# Mutating a minibinder against an alphaproteobacterial aldehyde-activating protein

The target was an aldehyde-activating protein from Alphaproteobacteria, or possibly one domain of it.

Target sequence: MSNTENGFSGSCLCEAVTYETTAMPMMSVNCYCVDCRKVSGSSHSTHAVMMGDAVEIKGDVKVYDRPSDHGAVISRAFCETCGSGVYNLNSNMPAMIFLRASTLDDMEILAPSMNVYASRAASWVALDPKLPTHAEMPEAGAEKTIAENSRK

Starting binder sequence: GIRKVSVEKEGDRLTVVFEVPDKKFVKAILIIEPDEFKGLPRQYVVAILIDKDGKEYVFDLDANITNEREMIALVEFQVNMSN

Computed backbone of the complex, before any changes:
Amino acid sequence: MSNTENGFSGSCLCEAVTYETTAMPMMSVNCYCVDCRKVSGSSHSTHAVMMGDAVEIKGDVKVYDRPSDHGAVISRAFCETCGSGVYNLNSNMPAMIFLRASTLDDMEILAPSMNVYASRAASWVALDPKLPTHAEMPEAGAEKTIAENSRK
Amino acid sequence: GIRKVSVEKEGDRLTVVFEVPDKKFVKAILIIEPDEFKGLPRQYVVAILIDKDGKEYVFDLDANITNEREMIALVEFQVNMSN
């Protein structure tokens, strides 16, 4: 059963770029890969996964496109005035938009499901040990991934 | 594309099976149970991806999936993160 108050909003630092939606995130993840580290200016980036047509975005963004190692083009949208990263698009998943959690007005609606690319986190970064944690993406092997993700 | 092939309900638990036309994977299973987060409805989801050799990749997810379109999107997301 859905609750009676669905939806959320967010903005870049200067509020020139805003978004709103009546949907809730399908899930969220913490990504520690090098690209996420460099574009966030932090140890990681947290992404809220949404259907793209559920999110209304207003204001002008600039987009930086970068090929991934997996054949996708990752489009990273940021406010050209203040530099805040607002969302990503992935050409392999064109129906989805990945909102940067740092731009949400209320980040407490997120419950990240997992840490990905955790092996790329600097040794001084503390990860939440209660989250399922993948060294990379789960292409490394089923038994290893199952053991790390299972909480029996 | 990814296509739902069966749905089974047992109490509050929903088990949905998908065909996955992918280079590595052939099948996905979502096992969805109601859950709660800070007073908001959520789901506890176990996603199982099955590759061409029958090997299972199991993921425990805290998710909010309200319809078949979102189920397919979640499967697609997990497949892309796992290739």

All structures and outcomes here were predicted by a model, and none was tested in an experiment.

## The binder's helix, fifth strand and loops

Step 1 applied Phe59Leu and Phe77Lys to the starting design, the first parent. The variant ranked far worse, and the model could not place it reliably on the target. Phe59, in the binder's fifth strand, had rested against target His134 and Pro138. Phe77, in the helix, had filled a hydrophobic patch formed by target Met27, Val29, Val49, Met93, Met96 and Phe98. Burying a charged lysine there would probably be costly, although the two mutations were not separated.

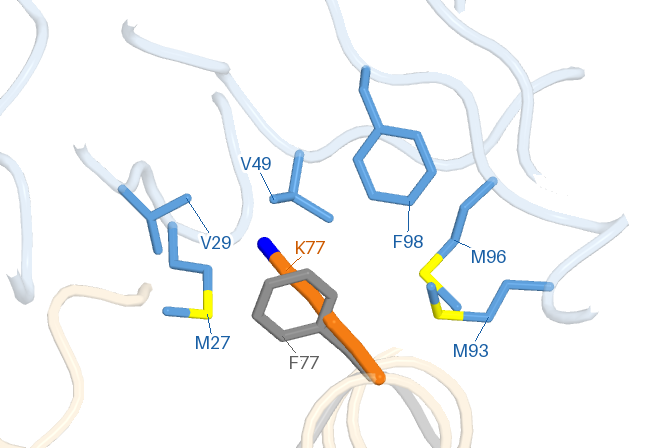
Phe77Lys, overlaid on the parent's pose, with the old side chain in gray, the new one in orange and target Met27, Val29, Val49, Met93, Met96 and Phe98 in blue. Throughout, dashed lines are the polar contacts of just the one model drawn; the text counts only contacts that most of the models share.

Step 2 tried Lys24Ile in a binder loop, and computed binding stayed about level. The lysine had made no consistent contact, whereas the isoleucine reached target Ala140. A small nonpolar contact with a target loop was apparently too little to matter.

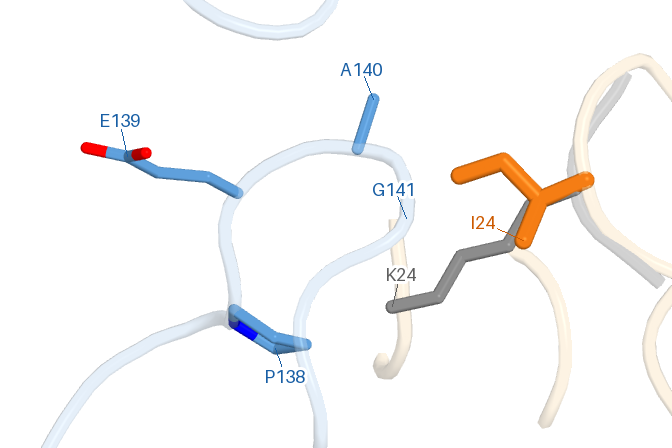
Lys24Ile beside target Pro138, Glu139, Ala140 and Gly141.

In step 3, Tyr57Phe and Leu74Arg together ranked worse than the parent. Tyr57, in the fifth strand, had only grazed target Pro138 and Ile146, while the phenylalanine lay against Ala140, Gly141 and Ala142. In the helix, arginine kept leucine's contact with target Met27. The contacts alone did not explain the decline. A charge beside the hydrophobic patch may have been unfavorable, but the loss of the tyrosine hydroxyl could also have contributed.

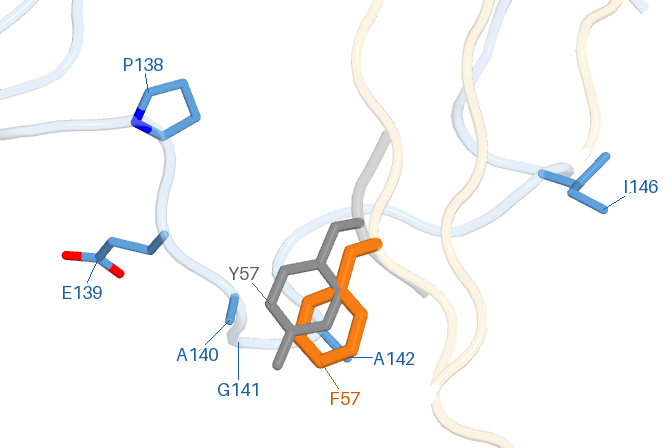
Tyr57Phe with the target stretch from Pro138 to Ala142, and Ile146.

Step 4 paired Arg69Gly with Ala73Phe, both in the helix. Computed binding went down sharply, and no dependable binding arrangement emerged. Arg69 had leaned on target Met51 and formed a salt bridge with Asp53, while Ala73 had nestled among target Met26, Met51 and Met96. Glycine cannot form that bridge and tends to destabilize helices, and phenylalanine may have been too bulky for the alanine's space. Either could account for the result.

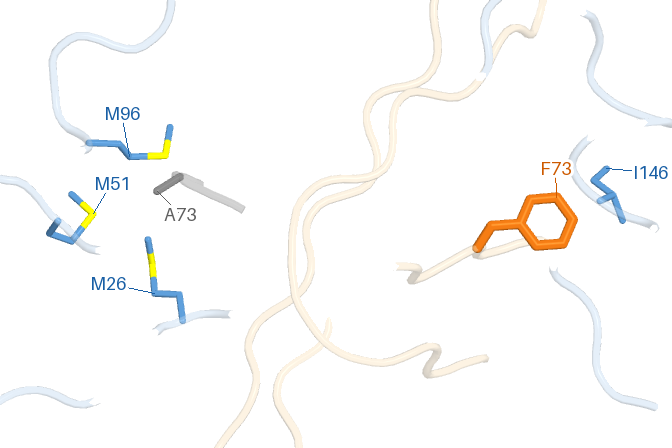
Ala73Phe, overlaid on the parent's pose, with target Met26, Met51, Met96 and Ile146.

Asn64Asp and Phe77Tyr, combined in step 5, left the ranking essentially unchanged. In the loop before the helix, aspartate preserved the backbone-to-backbone hydrogen bond with target Met26, a bond that needs no particular side chain, and also touched Met24. Tyr77 lost target Val29 but covered the rest of the hydrophobic patch, which suggested that an aromatic ring suited this site with or without a hydroxyl. The starting design remained the parent.

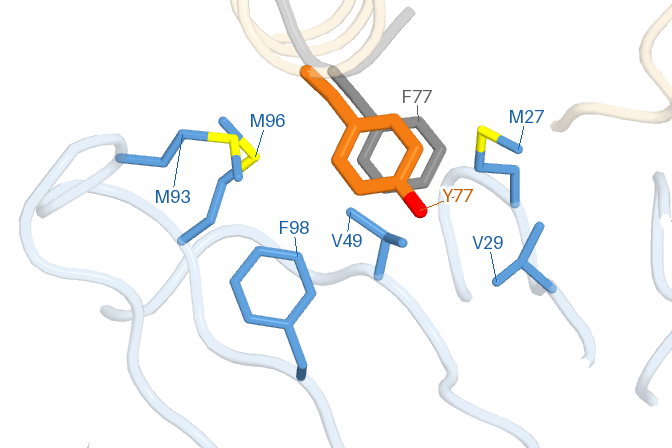
Phe77Tyr among target Met27, Val29, Val49, Met93, Met96 and Phe98.

## The fourth strand and the helix's surroundings

Step 6 introduced Leu40Arg in the fourth strand, and computed binding went up. The leucine had touched target Asn3, whereas the arginine lay against Met24. Binder Asn64 also gained a contact with Met24 and a hydrogen bond to the backbone of target Pro25, while binder Arg42 lost its hydrogen bond to the backbone of target Ile109. No salt bridge appeared, so the benefit may have come from arginine's long reach and a better seating of the Asn64 loop. This variant became the parent.

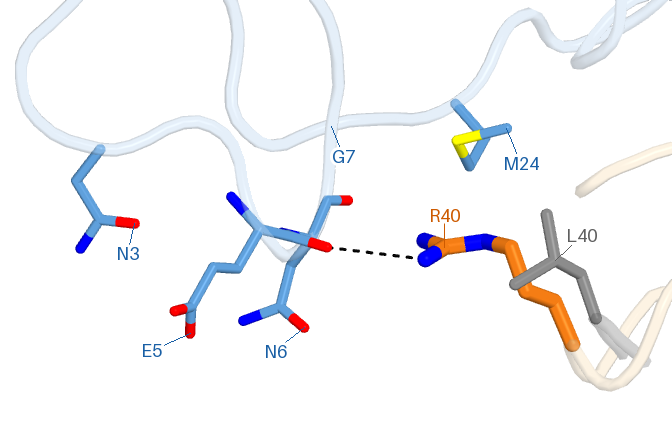
Leu40Arg near target Asn3, Glu5, Asn6, Gly7 and Met24.

Step 7 combined Ile65Val with Asn80Tyr and ranked about level with the new parent. The shorter valine only brushed target Met26, which the loop's isoleucine had contacted fully. Near the helix's end, Tyr80 kept the asparagine's contact with target Met93, reached Asn92 and hydrogen-bonded to Asn90. The binder shifted, bringing its Arg40 against target Ile109 and into a hydrogen bond with the Gly7 backbone. Gains and losses may have cancelled.

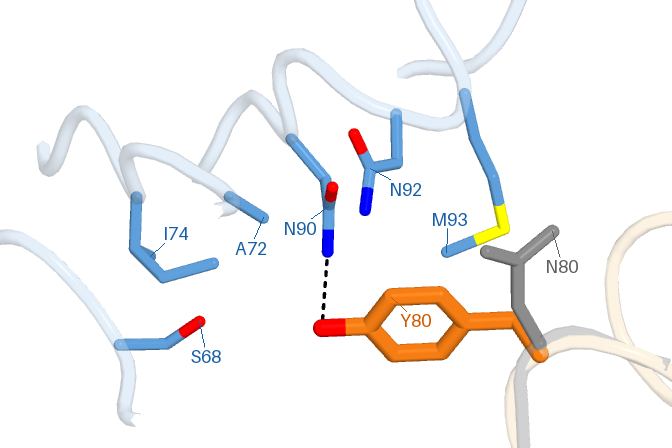
Asn80Tyr with target Ser68, Ala72, Ile74, Asn90, Asn92 and Met93.

Step 8 tried Leu61Phe alongside Asn80Tyr, and the pair was expected neither to help nor to hurt. In the fifth strand, phenylalanine firmed up leucine's marginal contacts with target Met27 and Met114. Tyr80 spread over target His70, Ala72, Asn90, Asn92 and Met93, hydrogen-bonding to Ser68 and Asn90 and, through its backbone, to His70. However, the binder shifted, so that Phe77 lost target Val49 and Met96 and Asn64 lost target Met24. The larger rings seemed to trade existing contacts for new ones.

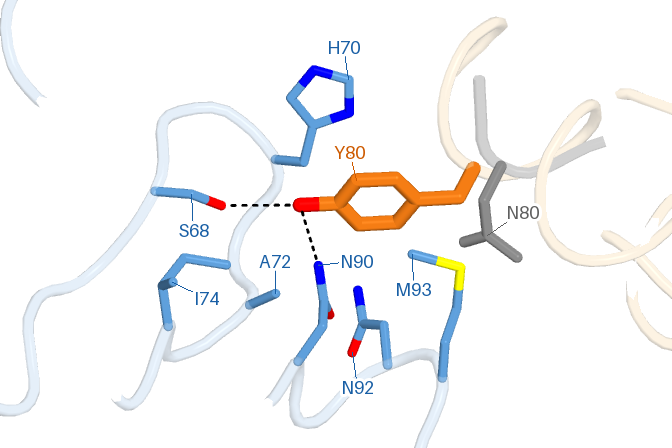
Asn80Tyr, from the variant with Leu61Phe, beside target Ser68, His70, Ala72, Asn90, Asn92 and Met93.

Step 9 made the helix mutation Gln78Leu, which ranked better. The glutamine had skimmed target Met114, and the leucine touched both Met27 and Met114, still only lightly. Elsewhere, binder Tyr57 settled against target Glu139 and Ala140. Such light contact explained little, but leucine favors helices and plausibly suited the neighboring methionines better than a polar amide did. Leu78 joined Arg40 in the parent.

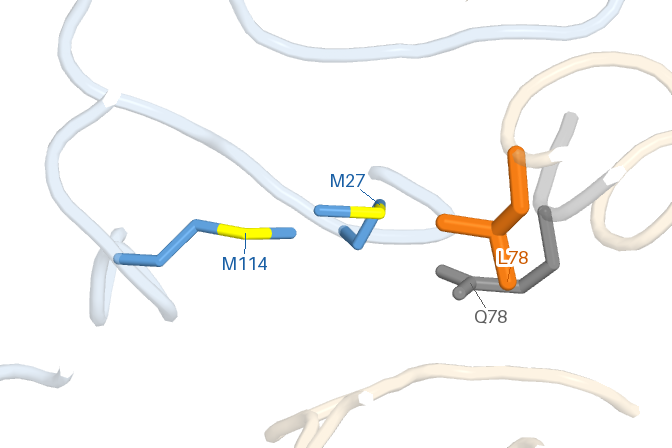
Gln78Leu next to target Met27 and Met114.

With Glu76Arg in step 10, computed binding hardly moved. The glutamate had lain against target Met93 and Met96, and the arginine retained only Met93. Since reversing the charge made so little difference, this helix position probably touched the methionines through its carbon chain, with no need for a specific charge.

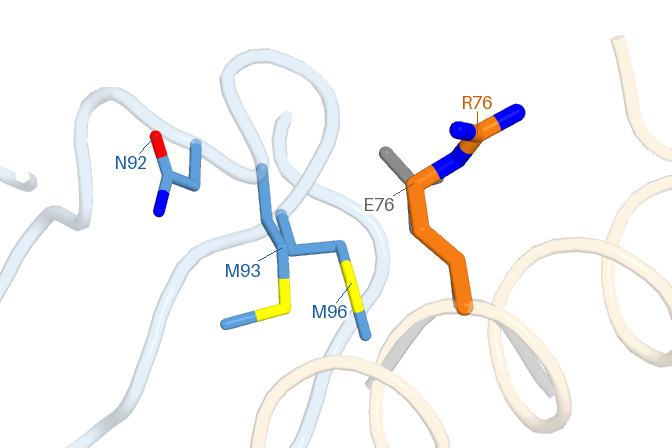
Glu76Arg beside target Asn92, Met93 and Met96.

## The binder's strands and the helix face

Step 11 brought in Phe37His and Tyr44Arg, with no clear change in rank. Phe37, in the third strand, had covered target Ile109, Leu110 and Ala111, but the smaller, more polar histidine kept only Ala111. In the fourth strand, Arg44 gave up the tyrosine's faint contacts with target Ile146 and Asn149. Binder Lys38 lost its hydrogen bond to the backbone of target Glu108, while Arg40 gained a salt bridge with target Asp106, which may have compensated.

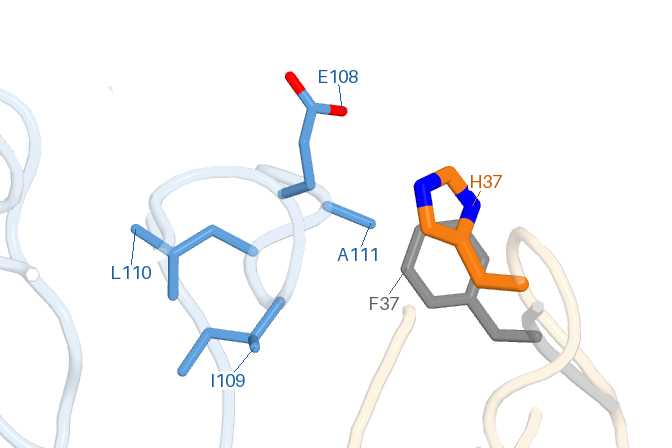
Phe37His beside target Glu108, Ile109, Leu110 and Ala111.

Step 12 applied Leu61Phe and Asn80Tyr to the parent that now carried Leu78. Computed binding held roughly steady. Phe61 extended the leucine's contact with target Met27 to Ser113 and Met114, and Tyr80 formed the same network as in step 8. Binder Phe77 gained target Val29, but Ile65 lost target Met26 and Met81 lost target Met114. Once more, added contact came with losses elsewhere, and neither mutation was kept.

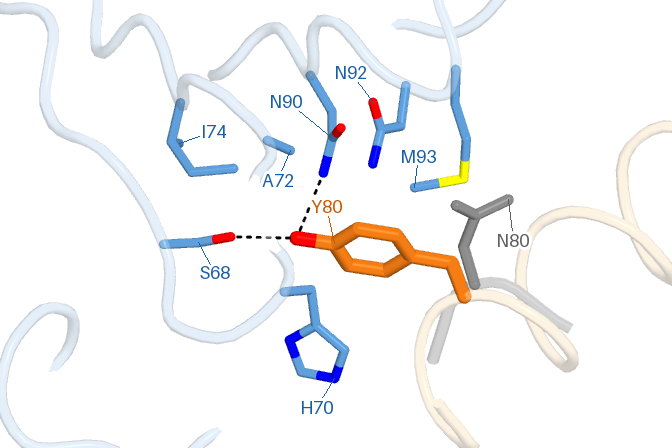
Asn80Tyr in the Leu78 background, with target Ser68, His70, Ala72, Asn90, Asn92 and Met93.

Step 13 joined Arg42Val in the fourth strand with Asp62Leu in the fifth, and the pair was expected to help. Arg42 had only glanced off target Ala111, and the valine made no lasting contact. Leu62 kept the aspartate's contact with Ala111 but not its backbone hydrogen bond to target Ser113, and binder Leu61 lost target Met27. The contacts therefore did not account for the gain. Valine's preference for strands, or a nonpolar partner for Ala111, might have been responsible, but neither mutation was tested alone. Both were carried forward.

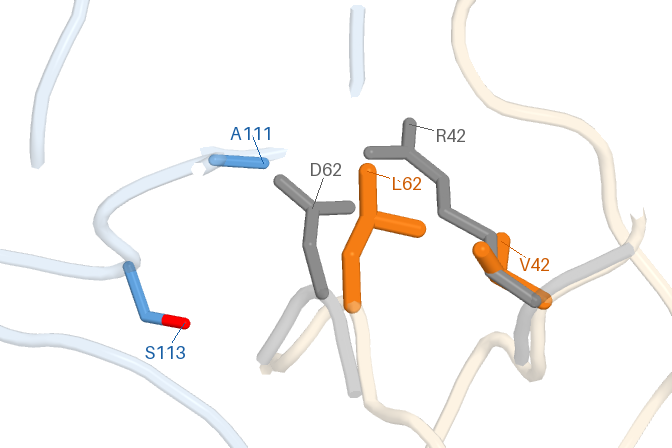
Asp62Leu and Arg42Val with target Ala111 and Ser113.

Phe59Met, in step 14, ranked much like the parent. Methionine touched target Met114 and Pro138, just as phenylalanine had, suggesting that a flexible nonpolar chain could stand in for the ring. Binder Leu62 formed the backbone hydrogen bond to target Ser113, while Asp60 lost its contact with target Ile146.

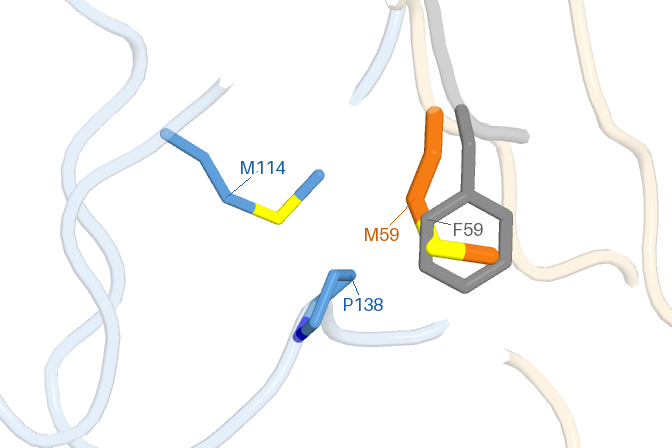
Phe59Met with target Met114 and Pro138.

Step 15 combined Asp35Asn and Ala73Pro, and computed binding went down steeply. In the third strand, Asn35 lost the aspartate's slight contact with target Arg151. Pro73 still touched target Met26 and Met51, but no longer Met96. Binder Ile65 lost target Met26, Arg69 lost target Met51, and Lys38 lost its hydrogen bond to the target's Glu108 backbone. New links from Leu74 to target Met26 and from Leu62 to target Ser113 did not make up for this. Proline lacks the amide hydrogen that a helix needs, so distortion was the likelier cause, though Asp35Asn could not be ruled out.

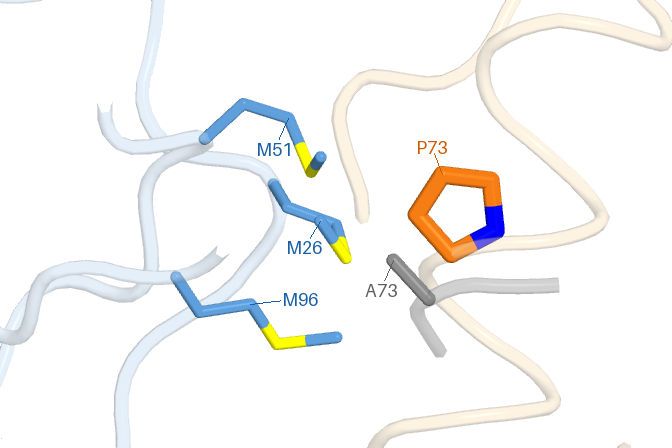
Ala73Pro among target Met26, Met51 and Met96.

Step 16 tested Val58Tyr in the fifth strand, and the ranking stayed about the same. The valine had been just within reach of target Glu143 and Ile146. The tyrosine rested on Lys144 instead, and binder Asp60 lost target Ile146, apparently an even exchange.

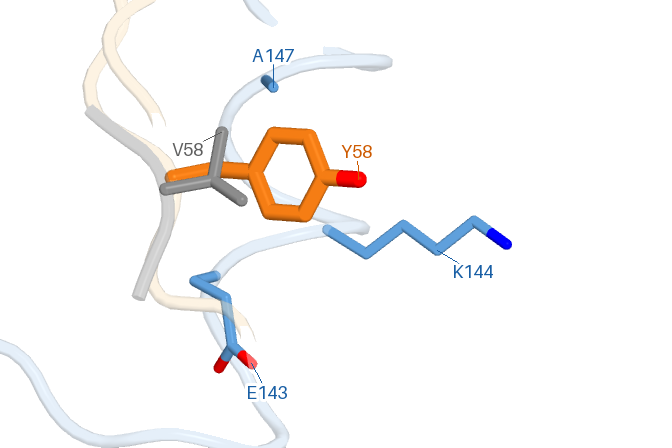
Val58Tyr near target Glu143, Lys144 and Ala147.

## The interface as a whole

The best design came from step 13 and carried Leu40Arg, Arg42Val, Asp62Leu and Gln78Leu. It ranked far better than the start, and its interface was predicted with confidence.

Final binder sequence: GIRKVSVEKEGDRLTVVFEVPDKKFVKAILIIEPDEFKGRPVQYVVAILIDKDGKEYVFDLLANITNEREMIALVEFLVNMSN

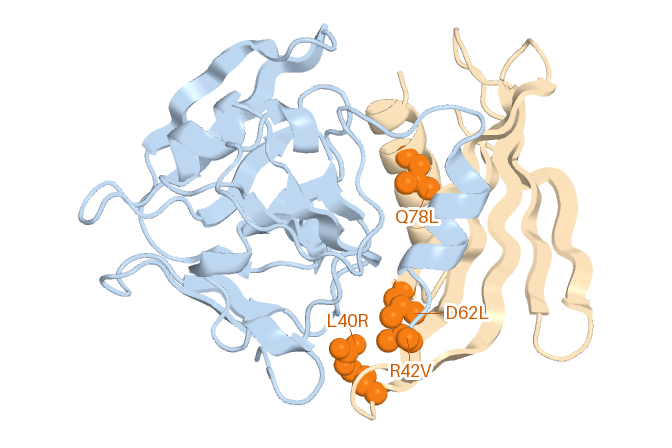
The final complex, with the target in pale blue, the binder in pale orange and the mutated side chains as orange spheres.

The predictions favored a binder helix laid across the target's methionine-rich surface. They pointed to an aromatic residue at binder position 77, over target Met27, Val49, Met93, Met96 and Phe98, and a small helix-compatible residue at 73, against target Met26, Met51 and Met96. The preferred designs also kept Arg69 paired with target Asp53, the Asn64 backbone bonded to target Met26, and a sizable nonpolar residue at 59, against target Met114 and Pro138.

Around that core, the predictions favored arginine at 40 and leucine at 78, each supported by a single mutation, and Val42 with Leu62, supported only as a pair. Extra contacts from larger rings at 58, 61 and 80 brought no predicted advantage. The choices to avoid were lysine at 77, phenylalanine or proline at 73, glycine at 69 and arginine at 74, with the caution that each was tested only alongside another mutation.